# Designing an antibody Fv against a bacterial ligase

The target is UDP-N-acetylmuramoyl-L-alanyl-D-glutamate--2,6-diaminopimelate ligase, from a bioreactor metagenome.

Target sequence: MLKAKPMVVIDGAHNIDGIKSLKNSISTYFKYNKFILIMGILSDKQVDDMVKVITPEASNIITVTPPSYRAENSSGLVEIIKKYNPNCEAIENYKEAYGKALSYANENDLILICGSLYMVGEMRKVVRNQ

Starting heavy and light chains, each numbered sequentially: VH: EVQLQESGPSLVKPSQTLSLTCSVTGDSVTDIVWSWIRKFPGNKLEYMGYITPKGRPQYHPSLKSRISITRDTSKNQYYLQLNSVTTEDTATYYCARGVIDYWGQGTSVTVSS VL: DIVLTQSPATLSVTPGDSVSLSCRASQSVSKQVHWYQQKSHESPRLLIKYASKRASGIPSRFSGSGSGTDFTLSINSVETEDFGMYFCQQTYNAPITFGGGTKLEIK

Folding the sequences together gives this model.
Amino acid sequence: MLKAKPMVVIDGAHNIDGIKSLKNSISTYFKYNKFILIMGILSDKQVDDMVKVITPEASNIITVTPPSYRAENSSGLVEIIKKYNPNCEAIENYKEAYGKALSYANENDLILICGSLYMVGEMRKVVRNQ
Amino acid sequence: EVQLQESGPSLVKPSQTLSLTCSVTGDSVTDIVWSWIRKFPGNKLEYMGYITPKGRPQYHPSLKSRISITRDTSKNQYYLQLNSVTTEDTATYYCARGVIDYWGQGTSVTVSS
Amino acid sequence: DIVLTQSPATLSVTPGDSVSLSCRASQSVSKQVHWYQQKSHESPRLLIKYASKRASGIPSRFSGSGSGTDFTLSINSVETEDFGMYFCQQTYNAPITFGGGTKLEIK
């Protein structure tokens, strides 16, 4: 947890087991009104399963592209997510993505950032420089 | 094979509530997003809203005060309820898988005294 | 709301002609435009998703292109079964919206 109002949680979850654990943890240990998701993920067989677990309950979803040659680009990830939650948009600039998430959030909301260790590292810097 | 079948009244009086059922076979209402769309006379399509795999609905802003989308996972059905209808709600109503890869047959609803 | 403007409203052709249908968005929708066909007395069916991806079972004479604000559905060598209404749809921003349609009819 990097920030308290709105609550900002960055987690390194990047596979199906990590995403399931993260979902359980936020519902068990965090008190929030709604949650906004920033997600960047590597392309692999688990992408569809991971988005099915975490995206249906999000109020807004912003996809980003991790800095990796194996990345699922943000537009491609939108296509996958929209099967489970159509309230999803792609934003490539990490600072802009975080700014957009802040615009959706009230002080009692949660911003959750996950899906790739590469992306998490960059986003941690963005959040701290606010 | 995925099949979607709308059911409900074909005639509803103004100020009443329109209630429609979508019966789904060949897929689960908990696996993907499921939608309601209507087509007005004159070929205008309106996306009314959806329900997510976890049962979270989202609605078109213009309908938000009078629409409800719900489901019954044990019957593999989801529902549209539209309150306080007027003649302007006369349309063909479709249920649909996703946003959108399969459309139901459609059901014609007339709102008239 | 994002407005989708389809042109022409009606397109009269002879079977065997090749045609293009236009969909223009009031603001960028990236590639999040989808195309549907609705024949008389039938439900709509998905032809093209995400601007250029043909849906399963759709003949190769149908193709799509575009990004941003300008999108095109192309039909190479129209067949008699292709006559009907064509709608575009954007899923980029809520509310999800449709174009007004293009009627493809026999000349």

All structures and binding effects described here are predictions, and none has been measured.

## 1. Heavy P57T

Problem: What does heavy P57T, in CDR-H2, do to the starting design?

Solution: The variant scores about the same, so the start remains the working design. Neither proline nor threonine keeps a steady contact with the target here, which probably explains why the swap matters little.

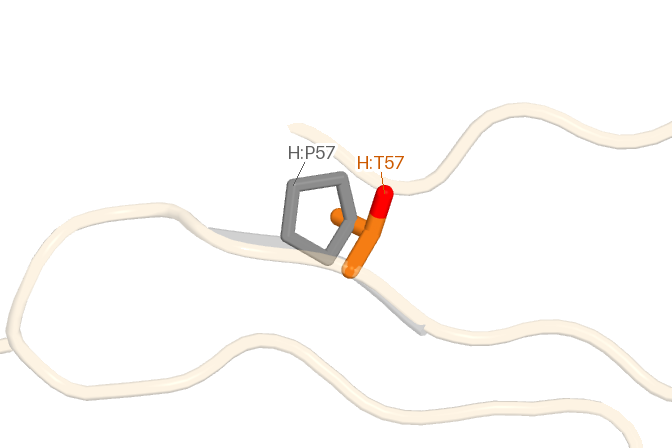
Heavy P57T has no target residue near enough to draw; close-ups show the old side chain in gray, the new one in orange and target residues in blue. Only one of the repeated predictions is pictured each time, with dashes for its possible hydrogen bonds; only those that persist from model to model count as bonds in the text.

## 2. Heavy Y50K and light Y92S

Problem: How does the design fare with heavy Y50K in CDR-H2 and light Y92S in CDR-L3?

Solution: It is far inferior by the score, and both changes are dropped. Heavy Tyr50 normally rests against target Pro86, while light Tyr92 only grazes target Lys82 and Cys88. The variant cannot be placed reliably on the target. Trading a ring that packs against proline for a flexible, charged chain is a plausible cause, but the two changes are not separated.

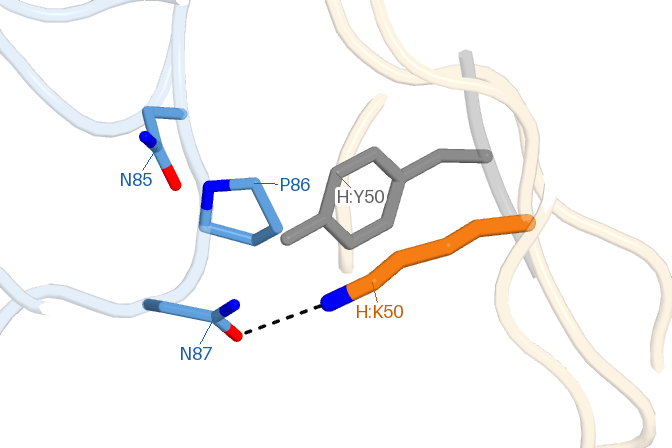
Heavy Y50K is shown with target Asn85, Pro86 and Asn87.

## 3. Heavy D31Q

Problem: What follows from heavy D31Q in CDR-H1?

Solution: The score is essentially level, and the change is not kept. The salt bridge from heavy Asp31 to target Lys52 becomes a hydrogen bond. Elsewhere, heavy Ile32 gains packing on target Tyr84, and light Lys49 packs and pairs with target Glu79, but heavy Thr52 and Pro53 lose hold of target Pro56. These gains and losses may cancel.

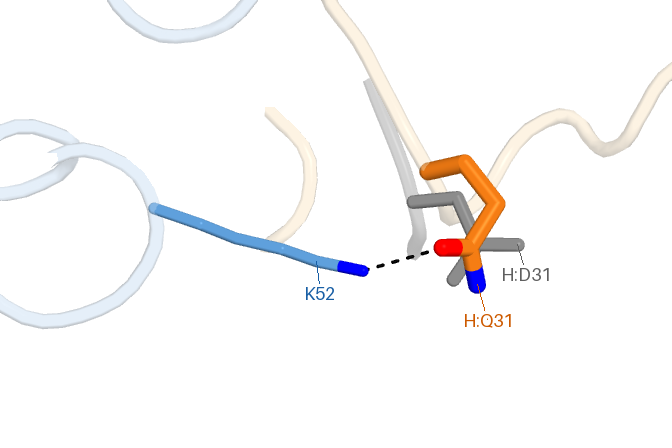
Heavy D31Q is shown with target Lys52.

## 4. Light Y92F

Problem: What happens when light Y92F removes a hydroxyl from CDR-L3?

Solution: The variant roughly ties with the working design, which stays. Phenylalanine brushes target Lys82 as tyrosine does, so the hydroxyl seems to contribute little. Heavy Arg56 also stops packing against target Glu57, at no evident cost.

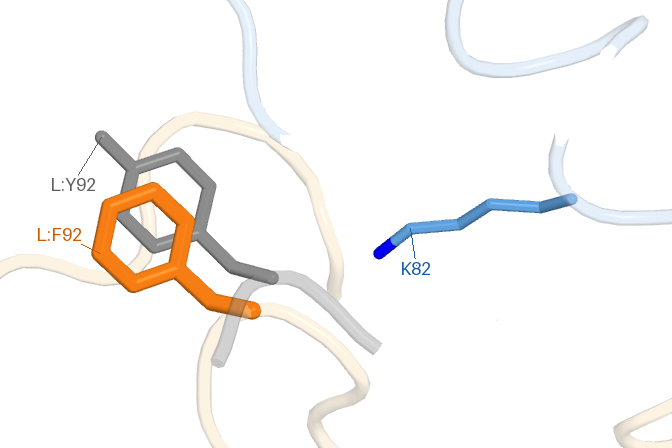
Light Y92F appears beside target Lys82.

## 5. Heavy D31N

Problem: How does heavy D31N, a neutral amide of similar size, compare?

Solution: It is neither superior nor inferior by the score, and heavy Asp31 stays. Asparagine gives up the salt bridge to target Lys52 and only skims that residue and target Tyr84. The bridge may be worth little, as is common when water competes for both charges.

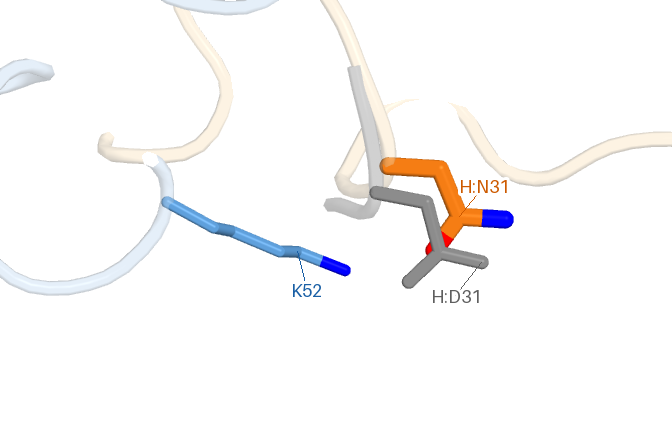
Heavy D31N is drawn with target Lys52.

## 6. Light Q32E and light Y92V

Problem: What comes of pairing light Q32E in CDR-L1 with light Y92V in CDR-L3?

Solution: This variant is superior by the score and becomes the working design. The hydrogen bond from light Gln32 to target Lys82 turns into a salt bridge from Glu32, while light Val92 has only the marginal contact with that lysine that tyrosine had. Light Lys49, in the framework, gains a salt bridge to target Glu79. Better charge matching along this target helix is a likely reason, though neither change is tested alone.

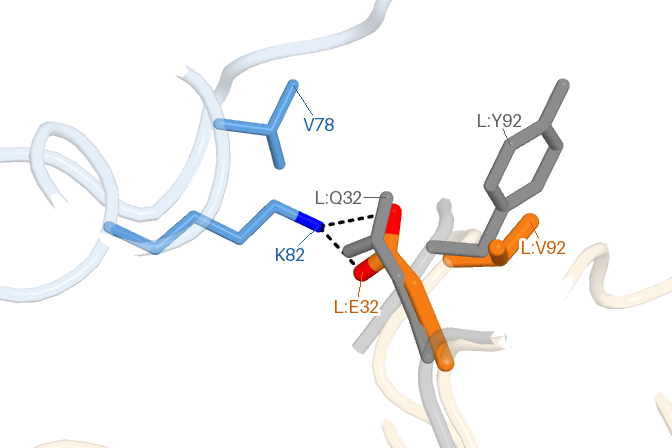
Light Q32E and Y92V are shown with target Val78 and Lys82.

## 7. Heavy P53V

Problem: What is the effect of heavy P53V in CDR-H2?

Solution: The score hardly moves, and the change is not carried forward. Valine packs against target Pro56 and Tyr84, just as heavy Pro53 does. The two nonpolar side chains are close in size and appear to do the same job.

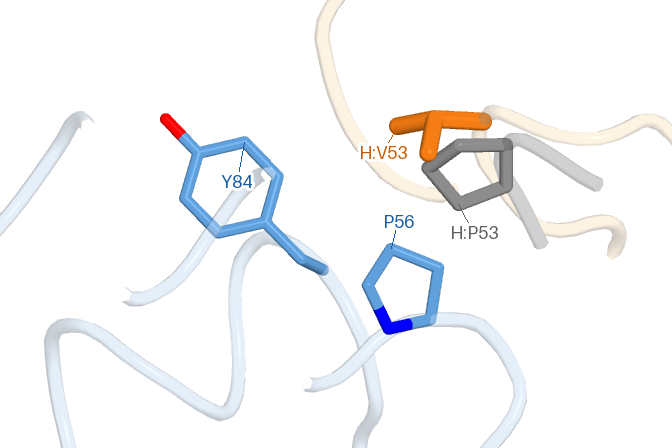
Heavy P53V appears with target Pro56 and Tyr84.

## 8. Light Y50L

Problem: How does the design respond to light Y50L in CDR-L2?

Solution: By the score it is inferior, so light Tyr50 stays. Leucine still packs against target Glu79, and light Lys49 gains packing there, while heavy Lys54 loses its contact with target Pro56. A broad aromatic ring may cover the helix surface better than leucine, but the contacts do not clearly explain the loss.

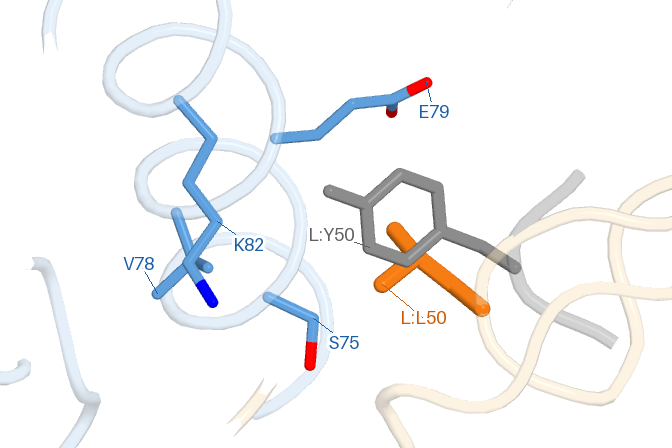
Light Y50L is shown with target Ser75, Val78, Glu79 and Lys82.

## 9. Heavy D31S

Problem: What does heavy D31S, a small polar replacement, bring?

Solution: The result is about even, and the working design is unchanged. Serine loses the salt bridge and makes only glancing contact with target Lys52 and Tyr84. As with the two amides, predicted binding seems not to depend on a negative charge here.

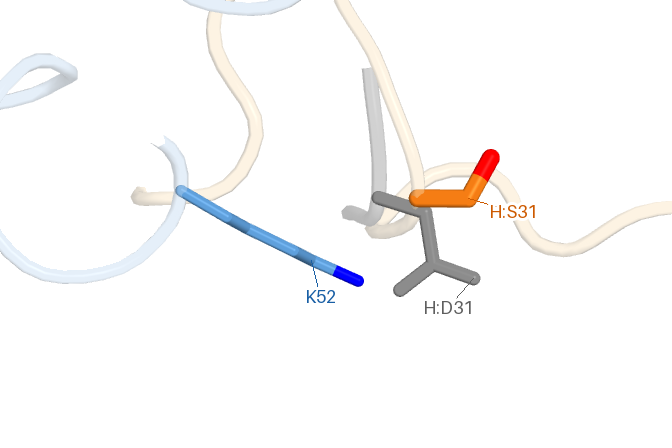
Heavy D31S appears beside target Lys52.

## 10. Heavy P57T

Problem: How does heavy P57T behave now that the light chain carries Glu32 and Val92?

Solution: Once more the score is level, and heavy Pro57 stays. Neither residue engages the target steadily, so the light chain changes appear to give this position no new role.

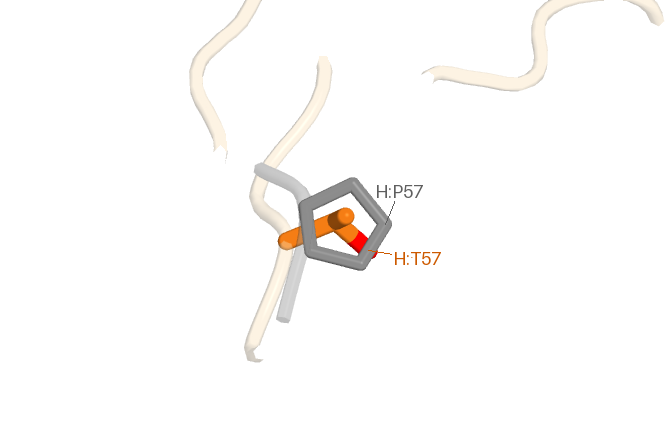
Heavy P57T is shown with no target residue close enough to draw.

## 11. Light E32G

Problem: What happens when light E32G places glycine in CDR-L1?

Solution: The variant is far inferior by the score and is set aside. Glycine has no side chain to replace the salt bridge from light Glu32 to target Lys82, and no dependable binding arrangement emerges. The side chain probably helps anchor the complex, although glycine could also loosen the loop.

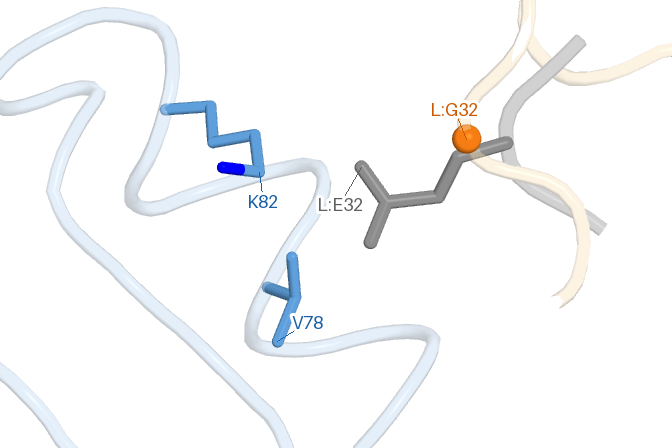
Light E32G is drawn with target Val78 and Lys82.

## 12. Heavy Y50Q

Problem: How does heavy Y50Q in CDR-H2 compare with the working design?

Solution: It is inferior by a wide margin in the score, so heavy Tyr50 stays. Glutamine still lies against target Pro86, but heavy Val99 in CDR-H3 no longer does. Tyrosine may offer the proline a flat face and support the packing around it in a way that a flexible polar chain cannot. That reading also fits the earlier variant containing heavy Y50K.

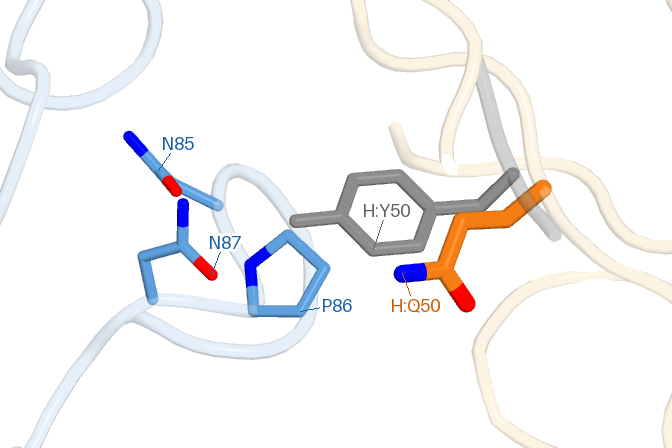
Heavy Y50Q appears with target Asn85, Pro86 and Asn87.

## 13. Heavy R56Q

Problem: What results from heavy R56Q in CDR-H2?

Solution: The two designs score alike, and the change is not adopted. Heavy Arg56 hydrogen-bonds to target Ser59 in the starting design, but in the working design it merely brushes target Ala58 and Ser59. Glutamine makes no lasting contact, and there is apparently little to lose.

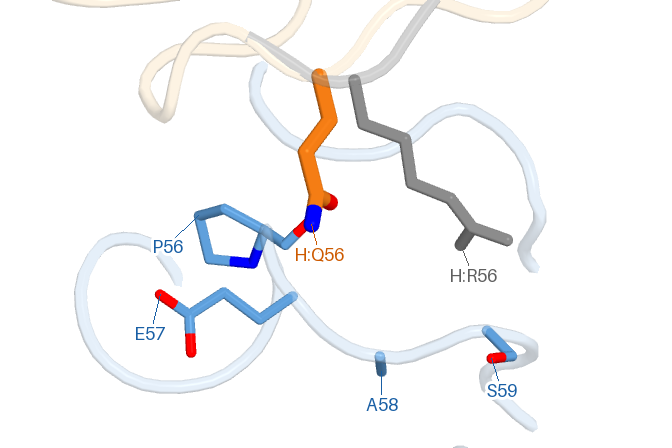
Heavy R56Q is shown with target Pro56, Glu57, Ala58 and Ser59.

## 14. Heavy R56F and light E32R

Problem: What do heavy R56F and light E32R do together?

Solution: The score marks this variant as far inferior, and neither change is kept. It has no trustworthy placement on the target, so its new contacts are unknown. Heavy Arg56 has only faint contacts to give up, whereas light Glu32 pairs with target Lys82, which arginine would be expected to repel. The charge reversal is the likelier cause, though it is not isolated.

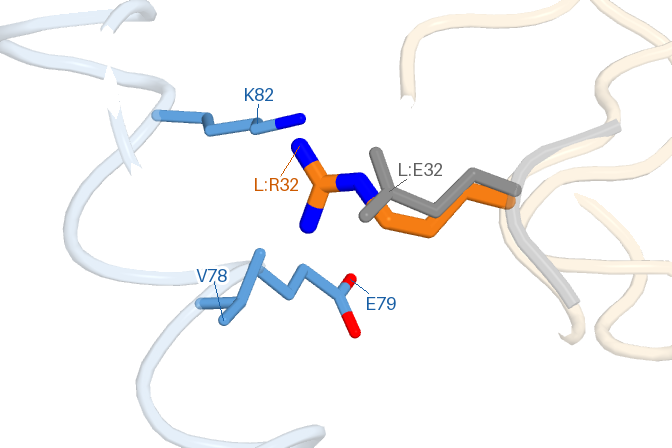
Light E32R, with the variant laid onto the earlier design's pose, is shown with target Val78, Glu79 and Lys82.

## 15. Heavy D31L and heavy K54Y

Problem: How does the design fare with heavy D31L in CDR-H1 and heavy K54Y in CDR-H2?

Solution: The pair is inferior by the score and is dropped. Heavy Leu31 forfeits the salt bridge and scarcely reaches target Lys52 and Tyr84. Heavy Tyr54 keeps the lysine's packing on target Pro56 and Glu57, and adds packing and a hydrogen bond with target Lys23. These contacts do not explain the decline, since polar replacements at heavy position 31 lose the bridge harmlessly. An exposed leucine or a bulky tyrosine could be responsible.

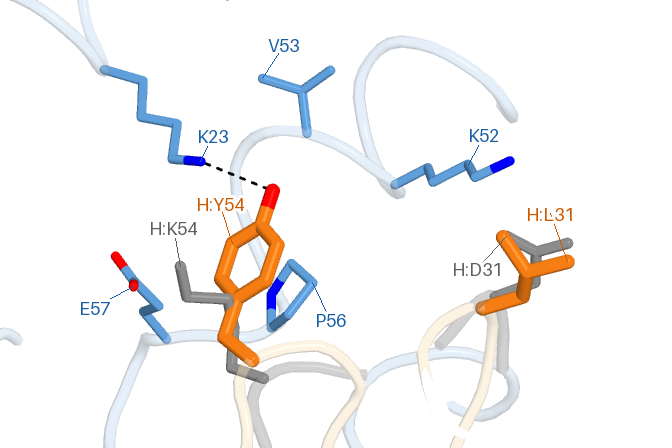
Heavy K54Y and D31L appear with target Lys23, Lys52, Val53, Pro56 and Glu57.

## 16. Heavy P53I

Problem: What is the effect of heavy P53I in CDR-H2?

Solution: The variant is superior by the score and becomes the working design. Isoleucine keeps proline's packing on target Pro56 and Tyr84 and also reaches target Lys52. Light Lys49 gains packing on target Glu79, while heavy Lys54 loses it on target Pro56. Since valine makes no appreciable difference here, the benefit probably comes from isoleucine's extra reach rather than from removing proline.

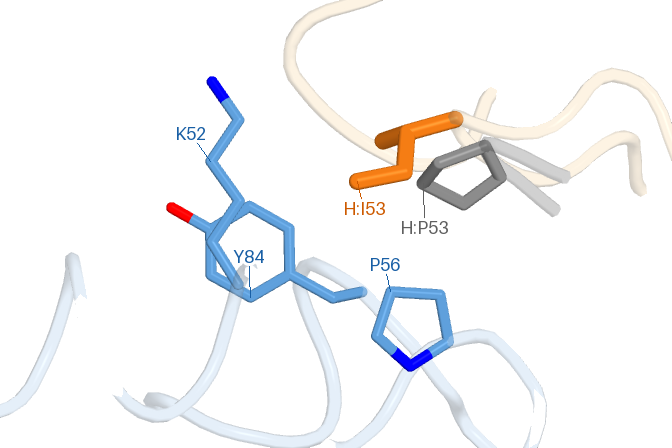
Heavy P53I is shown with target Lys52, Pro56 and Tyr84.

## The final design and what the target wants

The best design carries heavy P53I with light Q32E and Y92V. It is far superior to the start by the score, and its interface is predicted with moderate confidence.

Final sequences: VH: EVQLQESGPSLVKPSQTLSLTCSVTGDSVTDIVWSWIRKFPGNKLEYMGYITIKGRPQYHPSLKSRISITRDTSKNQYYLQLNSVTTEDTATYYCARGVIDYWGQGTSVTVSS VL: DIVLTQSPATLSVTPGDSVSLSCRASQSVSKEVHWYQQKSHESPRLLIKYASKRASGIPSRFSGSGSGTDFTLSINSVETEDFGMYFCQQTVNAPITFGGGTKLEIK

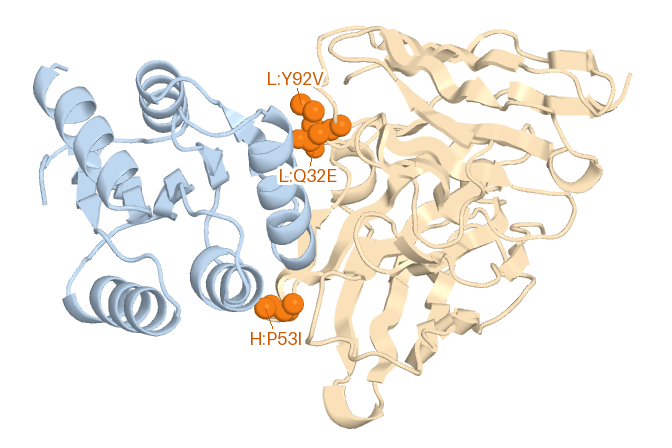
The whole final complex shows the target in pale blue and the binder in pale orange, with side chains that differ from the start as orange spheres.

The predictions favor a binder that matches the charges on the target helix bearing Glu79 and Lys82. An acidic residue at light position 32 meets target Lys82, while light Lys49 and Lys53 pair with target Glu79. Backbone hydrogen bonds from heavy Val33 to target Lys83 and from light Thr91 to target Lys82 appear in both the starting and final designs, though no variant tests them.

They also favor close packing beside those charges. Tyrosine is preferred at heavy position 50, where it joins heavy Val99 against target Pro86, and at light position 50, against target Glu79. Heavy position 53 does best with a nonpolar side chain long enough to touch target Lys52, Pro56 and Tyr84.

There is more freedom elsewhere: heavy position 31 accepts several polar residues, heavy 56 glutamine, heavy 57 threonine, and light 92 phenylalanine or, alongside Q32E, valine. The predictions argue against replacing either Tyr50 with the nonaromatic residues tried, against glycine and probably a positive charge at light 32, and against combining heavy D31L with K54Y.